Interviewer: The target is a histidine kinase from Thermoproteaceae, possibly just one domain of it. The site spans helices and loops, and the binder is a nanobody.

The target sequence is: MVAPAGGLKAGDLVRRPPVTITPQATLLEAVDRLVEHNIGALVVVRPEEPDAALAVISERDVVKALNMRMALSSPVEAFMSPGVISVEASEPVSRAAELMWRYNIRHLVVTKGGRLYGVISIRDLLRPESLKSLCRSQ

The starting binder is: EVQLVESGGGLVQPGGSLRLSCAASGFLLSEAWTSWVRQAPGKGLEWIGRIRNDGKTAYNPSLQSLVTISRDNSKNTLYLQMNSLRAEDTATYYCARFMTSYGGEFYWGQGTTVTVSS

Predicted complex (target, then binder):
Amino acid sequence: MVAPAGGLKAGDLVRRPPVTITPQATLLEAVDRLVEHNIGALVVVRPEEPDAALAVISERDVVKALNMRMALSSPVEAFMSPGVISVEASEPVSRAAELMWRYNIRHLVVTKGGRLYGVISIRDLLRPESLKSLCRSQ
Amino acid sequence: EVQLVESGGGLVQPGGSLRLSCAASGFLLSEAWTSWVRQAPGKGLEWIGRIRNDGKTAYNPSLQSLVTISRDNSKNTLYLQMNSLRAEDTATYYCARFMTSYGGEFYWGQGTTVTVSS
């Protein structure tokens, strides 16, 4: 088999709407939102363009900021940078896995028609349906 | 290797001005967002402002009237102009390239110390 069987797409792994935060929100608010929603990453968006992801802020990013003793009042834009890595919802799960590996990232933005659709994690790739799709090309 | 090297700190009288420099290597400032932050003795890091890859700036509102961030792309050097300095501006000043979705590498320099003595 030269190509993967018609399988799971990146968008199929999205189980929830993305949890977002603005560039002007505080580090403390980022902590609160991660805990409140029991999630590992937030998508930074401007209020006027909520479908355009500016950055991803993960739990790891928050821990690093706290380790550097950044003030809790620091805005998210102080420690975000451009360069969201994304995958279209219609692309195969294997593409998402490739991007996470290539860029050494654990969270990937999913877009649908170029618009923010969700976030998937490396843990989502470990779900049985995802593993079956990834292994099918062997 | 990514490096950020701050310079230009020193002793300055209240009301004075000072320009800090940050020489970047291993990446282009024109392709990244970079920030200035500072740390006063015994305190946490305070964000001063940032400059986007396209040159647009944003500042901490409490410092906006006192600071200007600029960049010289040909020298790959970031600048922080500070005016009307006060004793509370005494701190170590760092330029930084913080968190990125590209694997979370985190870069900042050794800092340069500014002392404002009355």

How should we read the comparisons?

Designer: Both the structures and the changes in binding are computed, with no experiment behind them. Each round modifies the best design so far, called the reference. Numbering is sequential along each chain, rather than by an antibody scheme.

Interviewer: What does S101L/Y102W do in CDR3?

Designer: It is predicted to bind more weakly. Binder Ser101 hydrogen-bonds to the backbone of target Gly83, while binder Tyr102 rests against target Ile85 and Tyr103. Leucine cannot make that side-chain bond and tryptophan needs more room, but the variant has no reliable placement to show which matters.

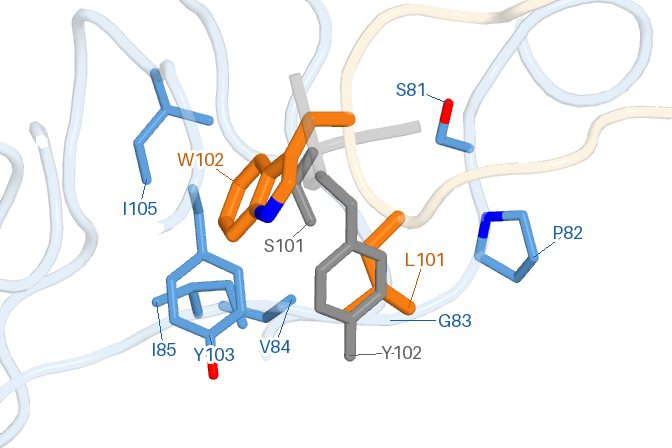
S101L/Y102W near target Gly83, Ile85 and Tyr103, with old side chains gray, new ones orange and target residues blue. Throughout, dashed lines are the polar contacts of just the one model drawn; a bond that most other predictions lack is treated as absent in the text.

Interviewer: And F98M?

Designer: Computed binding goes down. Binder Phe98, in CDR3, lies against the target's helical Ala78 and Phe79. A flexible methionine may fit there less well than the ring, though its position is uncertain.

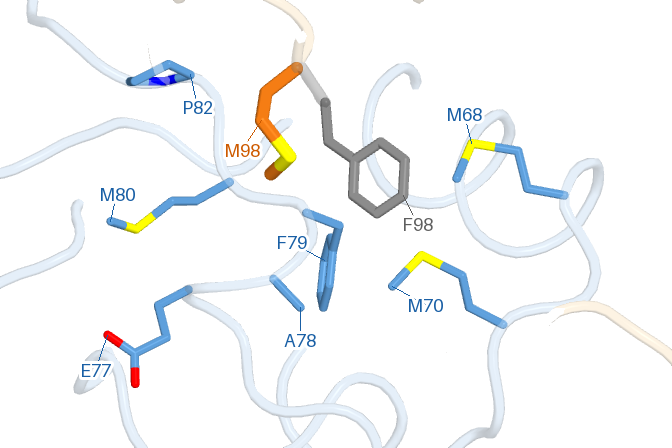
F98M beside target Ala78, Phe79 and Met80.

Interviewer: How does W33V/G103Q fare?

Designer: It underperforms in silico. Binder Trp33, in CDR1, covers target Met80 and Pro82, whereas binder Gly103 only grazes target Tyr103. Valine offers much less surface than tryptophan, a plausible cost, but the complex is too uncertain to assign blame.

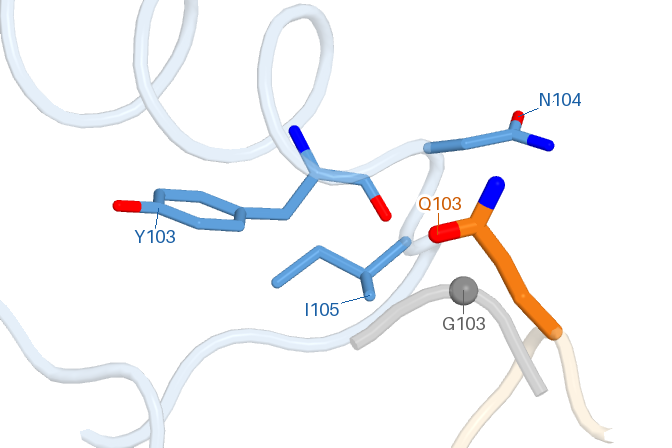
G103Q near target Tyr103, Asn104 and Ile105.

Interviewer: What about G103D/F106L?

Designer: The modelled interface deteriorates. The pair puts a charge where the binder has a flexible glycine and removes binder Phe106's ring from target Met68. Either could hurt, and no dependable arrangement emerges.

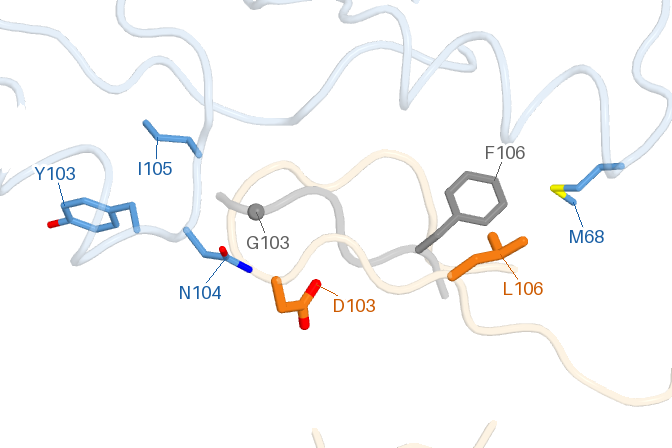
G103D/F106L with target Met68 and Tyr103.

Interviewer: What comes of F98I/M99V?

Designer: Computed binding is about level, so the reference stays. Binder Ile98 keeps target Phe79 but loses Ala78. Binder Met99 touches target Asp61 and Phe79 and bonds through its backbone to target Ser81; valine holds no lasting contact. Elsewhere, binder Phe106 gains target Phe79 and binder Trp47 loses target Glu77. The methionine's contacts appear dispensable in this setting.

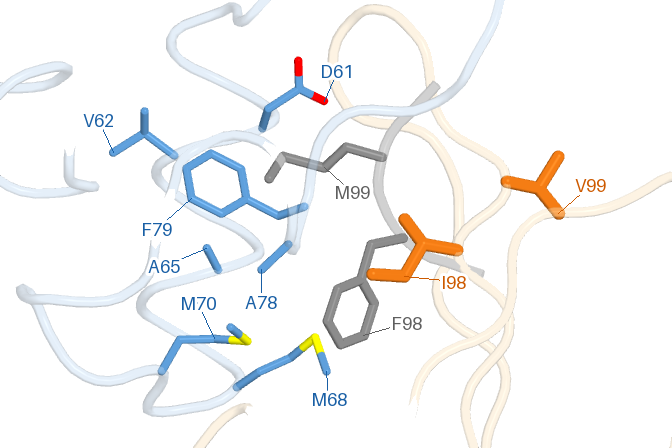
F98I/M99V near target Asp61, Ala78 and Phe79.

Interviewer: And F98T?

Designer: It is inferior by the score, and the binder cannot be placed with confidence. Small, polar threonine probably replaces too little of the ring's packing against target Ala78 and Phe79.

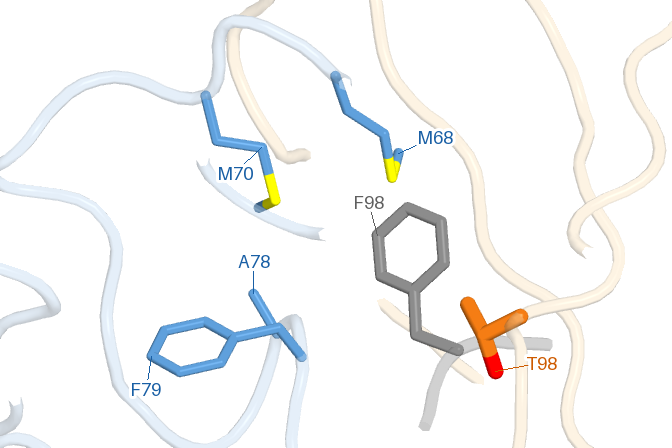
F98T beside target Ala78 and Phe79.

Interviewer: What happens with G103I/G104Y?

Designer: This variant is predicted to bind more weakly. In the reference, binder Gly104's backbone hydrogen-bonds to target Lys64. Two bulky residues in place of glycines may crowd or reshape the loop, although the new contacts are unresolved.

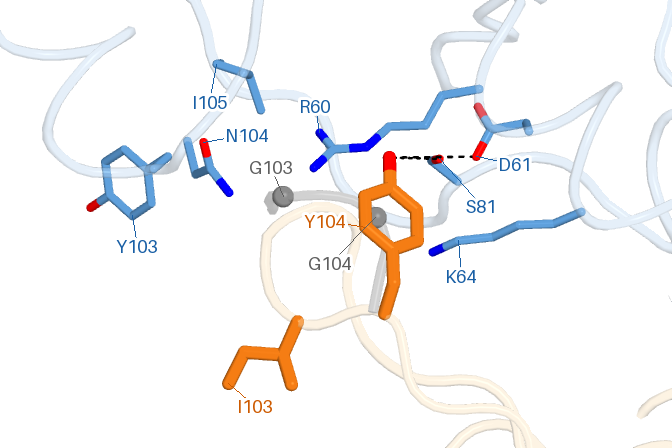
G103I/G104Y near target Lys64 and Tyr103.

Interviewer: How about F98H/M99G?

Designer: It is predicted to bind far more tightly and becomes the reference. Binder His98 keeps the packing on target Ala78, gives up Phe79, and adds a hydrogen bond to the backbone of target Met80. Histidine combines a flat ring with polar nitrogens, which may suit a nonpolar patch bordered by exposed backbone. Binder Gly99 merely brushes target Ser81 and Pro82, shedding methionine's packing and backbone bonds.

The gain comes even though binder Gly104 loses its bond to target Lys64 and binder Arg52 approaches the like-charged target Arg46. Neither substitution appears alone, so the credit belongs to the pair.

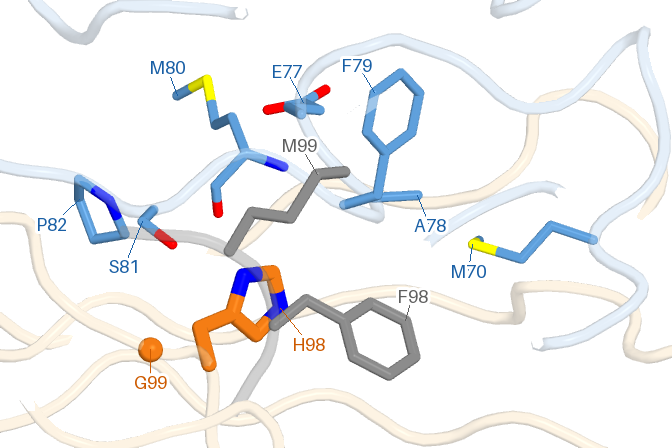
F98H/M99G with target Ala78, Phe79, Met80 and Ser81.

Interviewer: What does G104P do?

Designer: Computed binding hardly moves, and proline is not kept. Neither residue holds a steady target contact here, which may explain the tolerance, although binder Ser101 loses its packing against target Ile85.

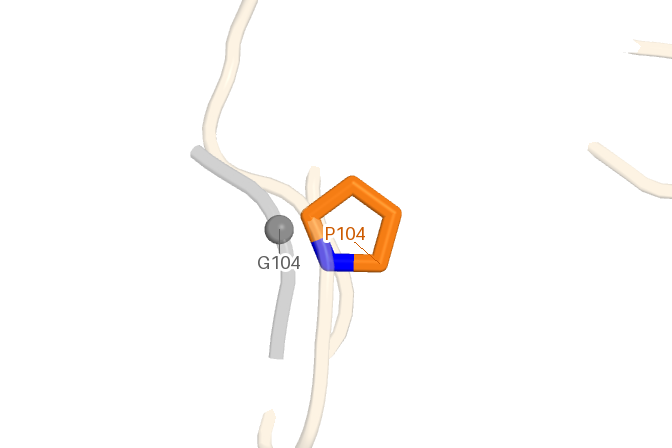
G104P, with no target residue near enough to draw.

Interviewer: And G99Y/Y102L?

Designer: The modelled interface deteriorates sharply, leaving no trustworthy placement. Tyrosine adds bulk where binder Gly99 skims target Ser81 and Pro82, and leucine removes the binder's ring from target Ile85 and Tyr103. Crowding, lost packing or both could be responsible.

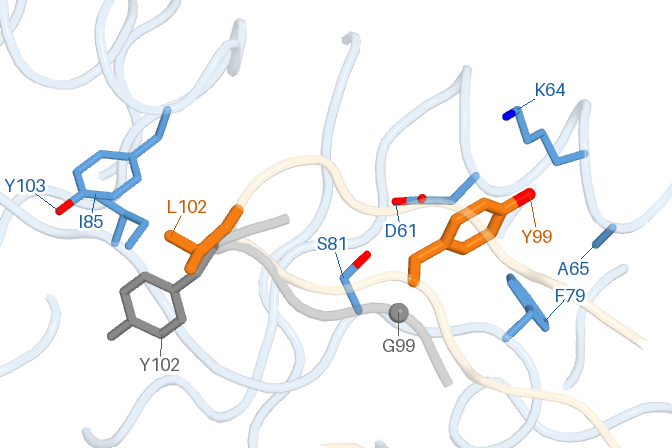
G99Y/Y102L near target Ser81, Ile85 and Tyr103.

Interviewer: What follows from S101G?

Designer: Computed binding goes up, and the substitution is carried forward. Serine's bond to target Gly83 and packing on Ile85 give way to a hydrogen bond between the backbones of binder Gly101 and target Pro82. Glycine may let the loop settle differently: binder Phe106 shifts from target Met68 to Phe79, and binder Tyr102 leaves target Tyr103.

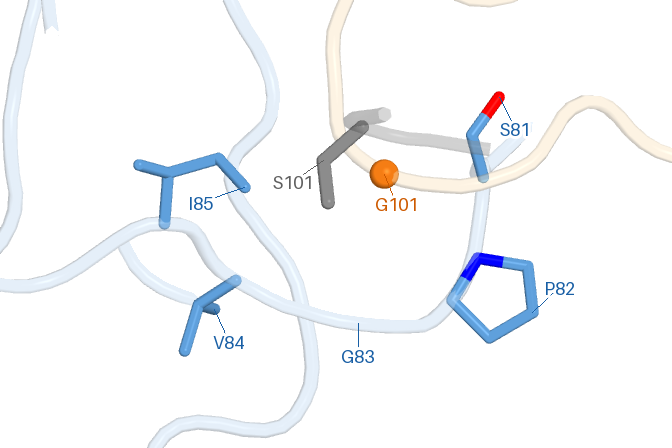
S101G beside target Pro82, Gly83 and Ile85.

Interviewer: How does H98A/G104L compare?

Designer: It underperforms badly in silico. Alanine lacks the ring that meets target Ala78 and the nitrogen that bonds to target Met80, while leucine enlarges a binder position that just reaches target Ser81. Losing histidine is a plausible cause, but the placement is unreliable and leucine may contribute.

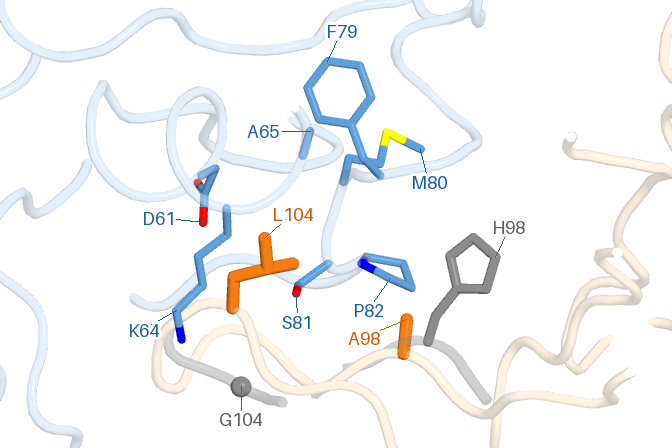
H98A/G104L near target Lys64, Met80 and Ser81.

Interviewer: And A58R/G101P?

Designer: The modelled interface improves, making this the reference. In CDR2, binder Ala58 scarcely reaches target Glu77; arginine lies along it and forms a salt bridge, joining the one from binder Arg50. Binder Pro101 trades glycine's backbone bond for packing against target Gly83, Val84 and Ile85. Charge pairing and a compact nonpolar ring could both help, but their shares are unknown.

Meanwhile, binder Tyr102 regains target Tyr103, and binder Phe106 returns to target Met68 as binder Leu45 and Trp108 lose touch with it.

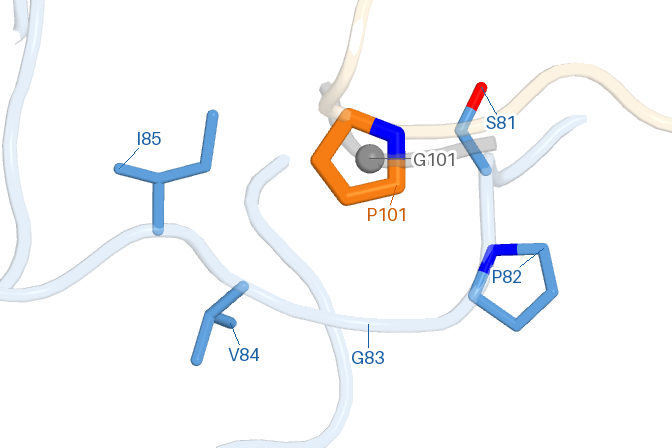
G101P beside target Gly83, Val84 and Ile85.

Interviewer: What about T100N/F106Q?

Designer: It is about equal by the score, so the reference stands. Binder Asn100, like threonine, makes only glancing contact around target Ser81. Binder Gln106 still lies against target Met68, and binder Leu45 and Trp108 return there, perhaps compensating for the missing ring.

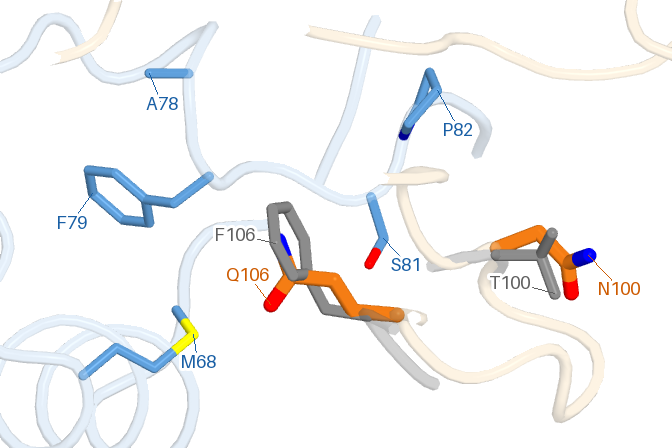
T100N/F106Q with target Met68, Ser81 and Pro82.

Interviewer: And T57V?

Designer: Predicted binding is essentially unchanged, and valine is not adopted. Neither side chain at this CDR2 position engages the target consistently.

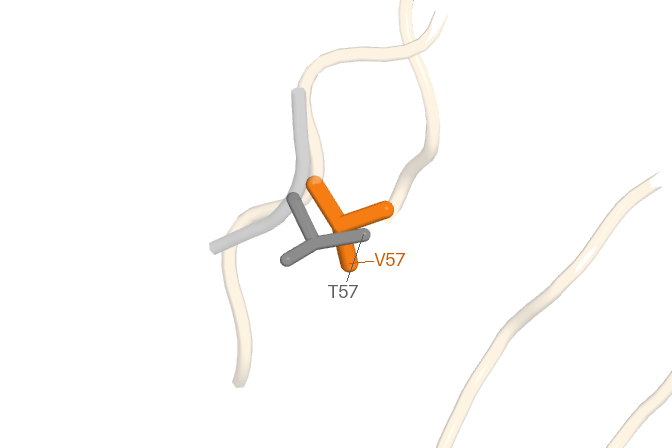
T57V, with no target residue within drawing distance.

Interviewer: Which design comes out best overall?

Designer: The one carrying A58R/F98H/M99G/S101P relative to the start. It is predicted to bind far more tightly than the starting binder, with a confidently modelled interface.

Its sequence is: EVQLVESGGGLVQPGGSLRLSCAASGFLLSEAWTSWVRQAPGKGLEWIGRIRNDGKTRYNPSLQSLVTISRDNSKNTLYLQMNSLRAEDTATYYCARHGTPYGGEFYWGQGTTVTVSS

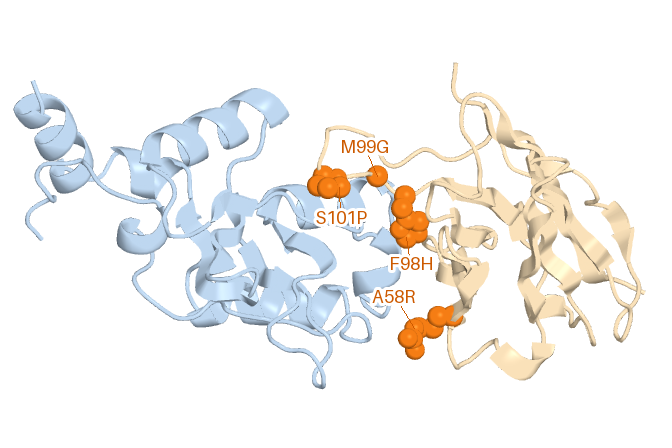
The whole final complex, with the target pale blue, the binder pale orange and side chains that differ from the start as orange spheres.

Interviewer: So what does this target want from a binder?

Designer: The predictions favor positive charge beside target Glu77, supplied by binder Arg50 and Arg58. In the binder's CDR3, they favor a hydrogen-bonding ring at 98 paired with glycine at 99, compact glycine or proline at 101, and tyrosine retained at 102 against target Ile85.

Around these, binder Trp33 covers target Met80 and Pro82, and binder Trp47 covers target Pro75, Glu77 and Ala78. Binder Leu45 meets target Met70 and pairs its backbone with target Arg69 and Ala71. Those two framework positions are never varied, so their value is inferred from contacts.

The predictions disfavor methionine or threonine in place of binder Phe98. Shrinking binder Trp33 or His98, replacing Tyr102, or adding bulk at the binder's glycines 99, 103 and 104 also looks risky, though that evidence comes from paired substitutions and proline at 104 is tolerated.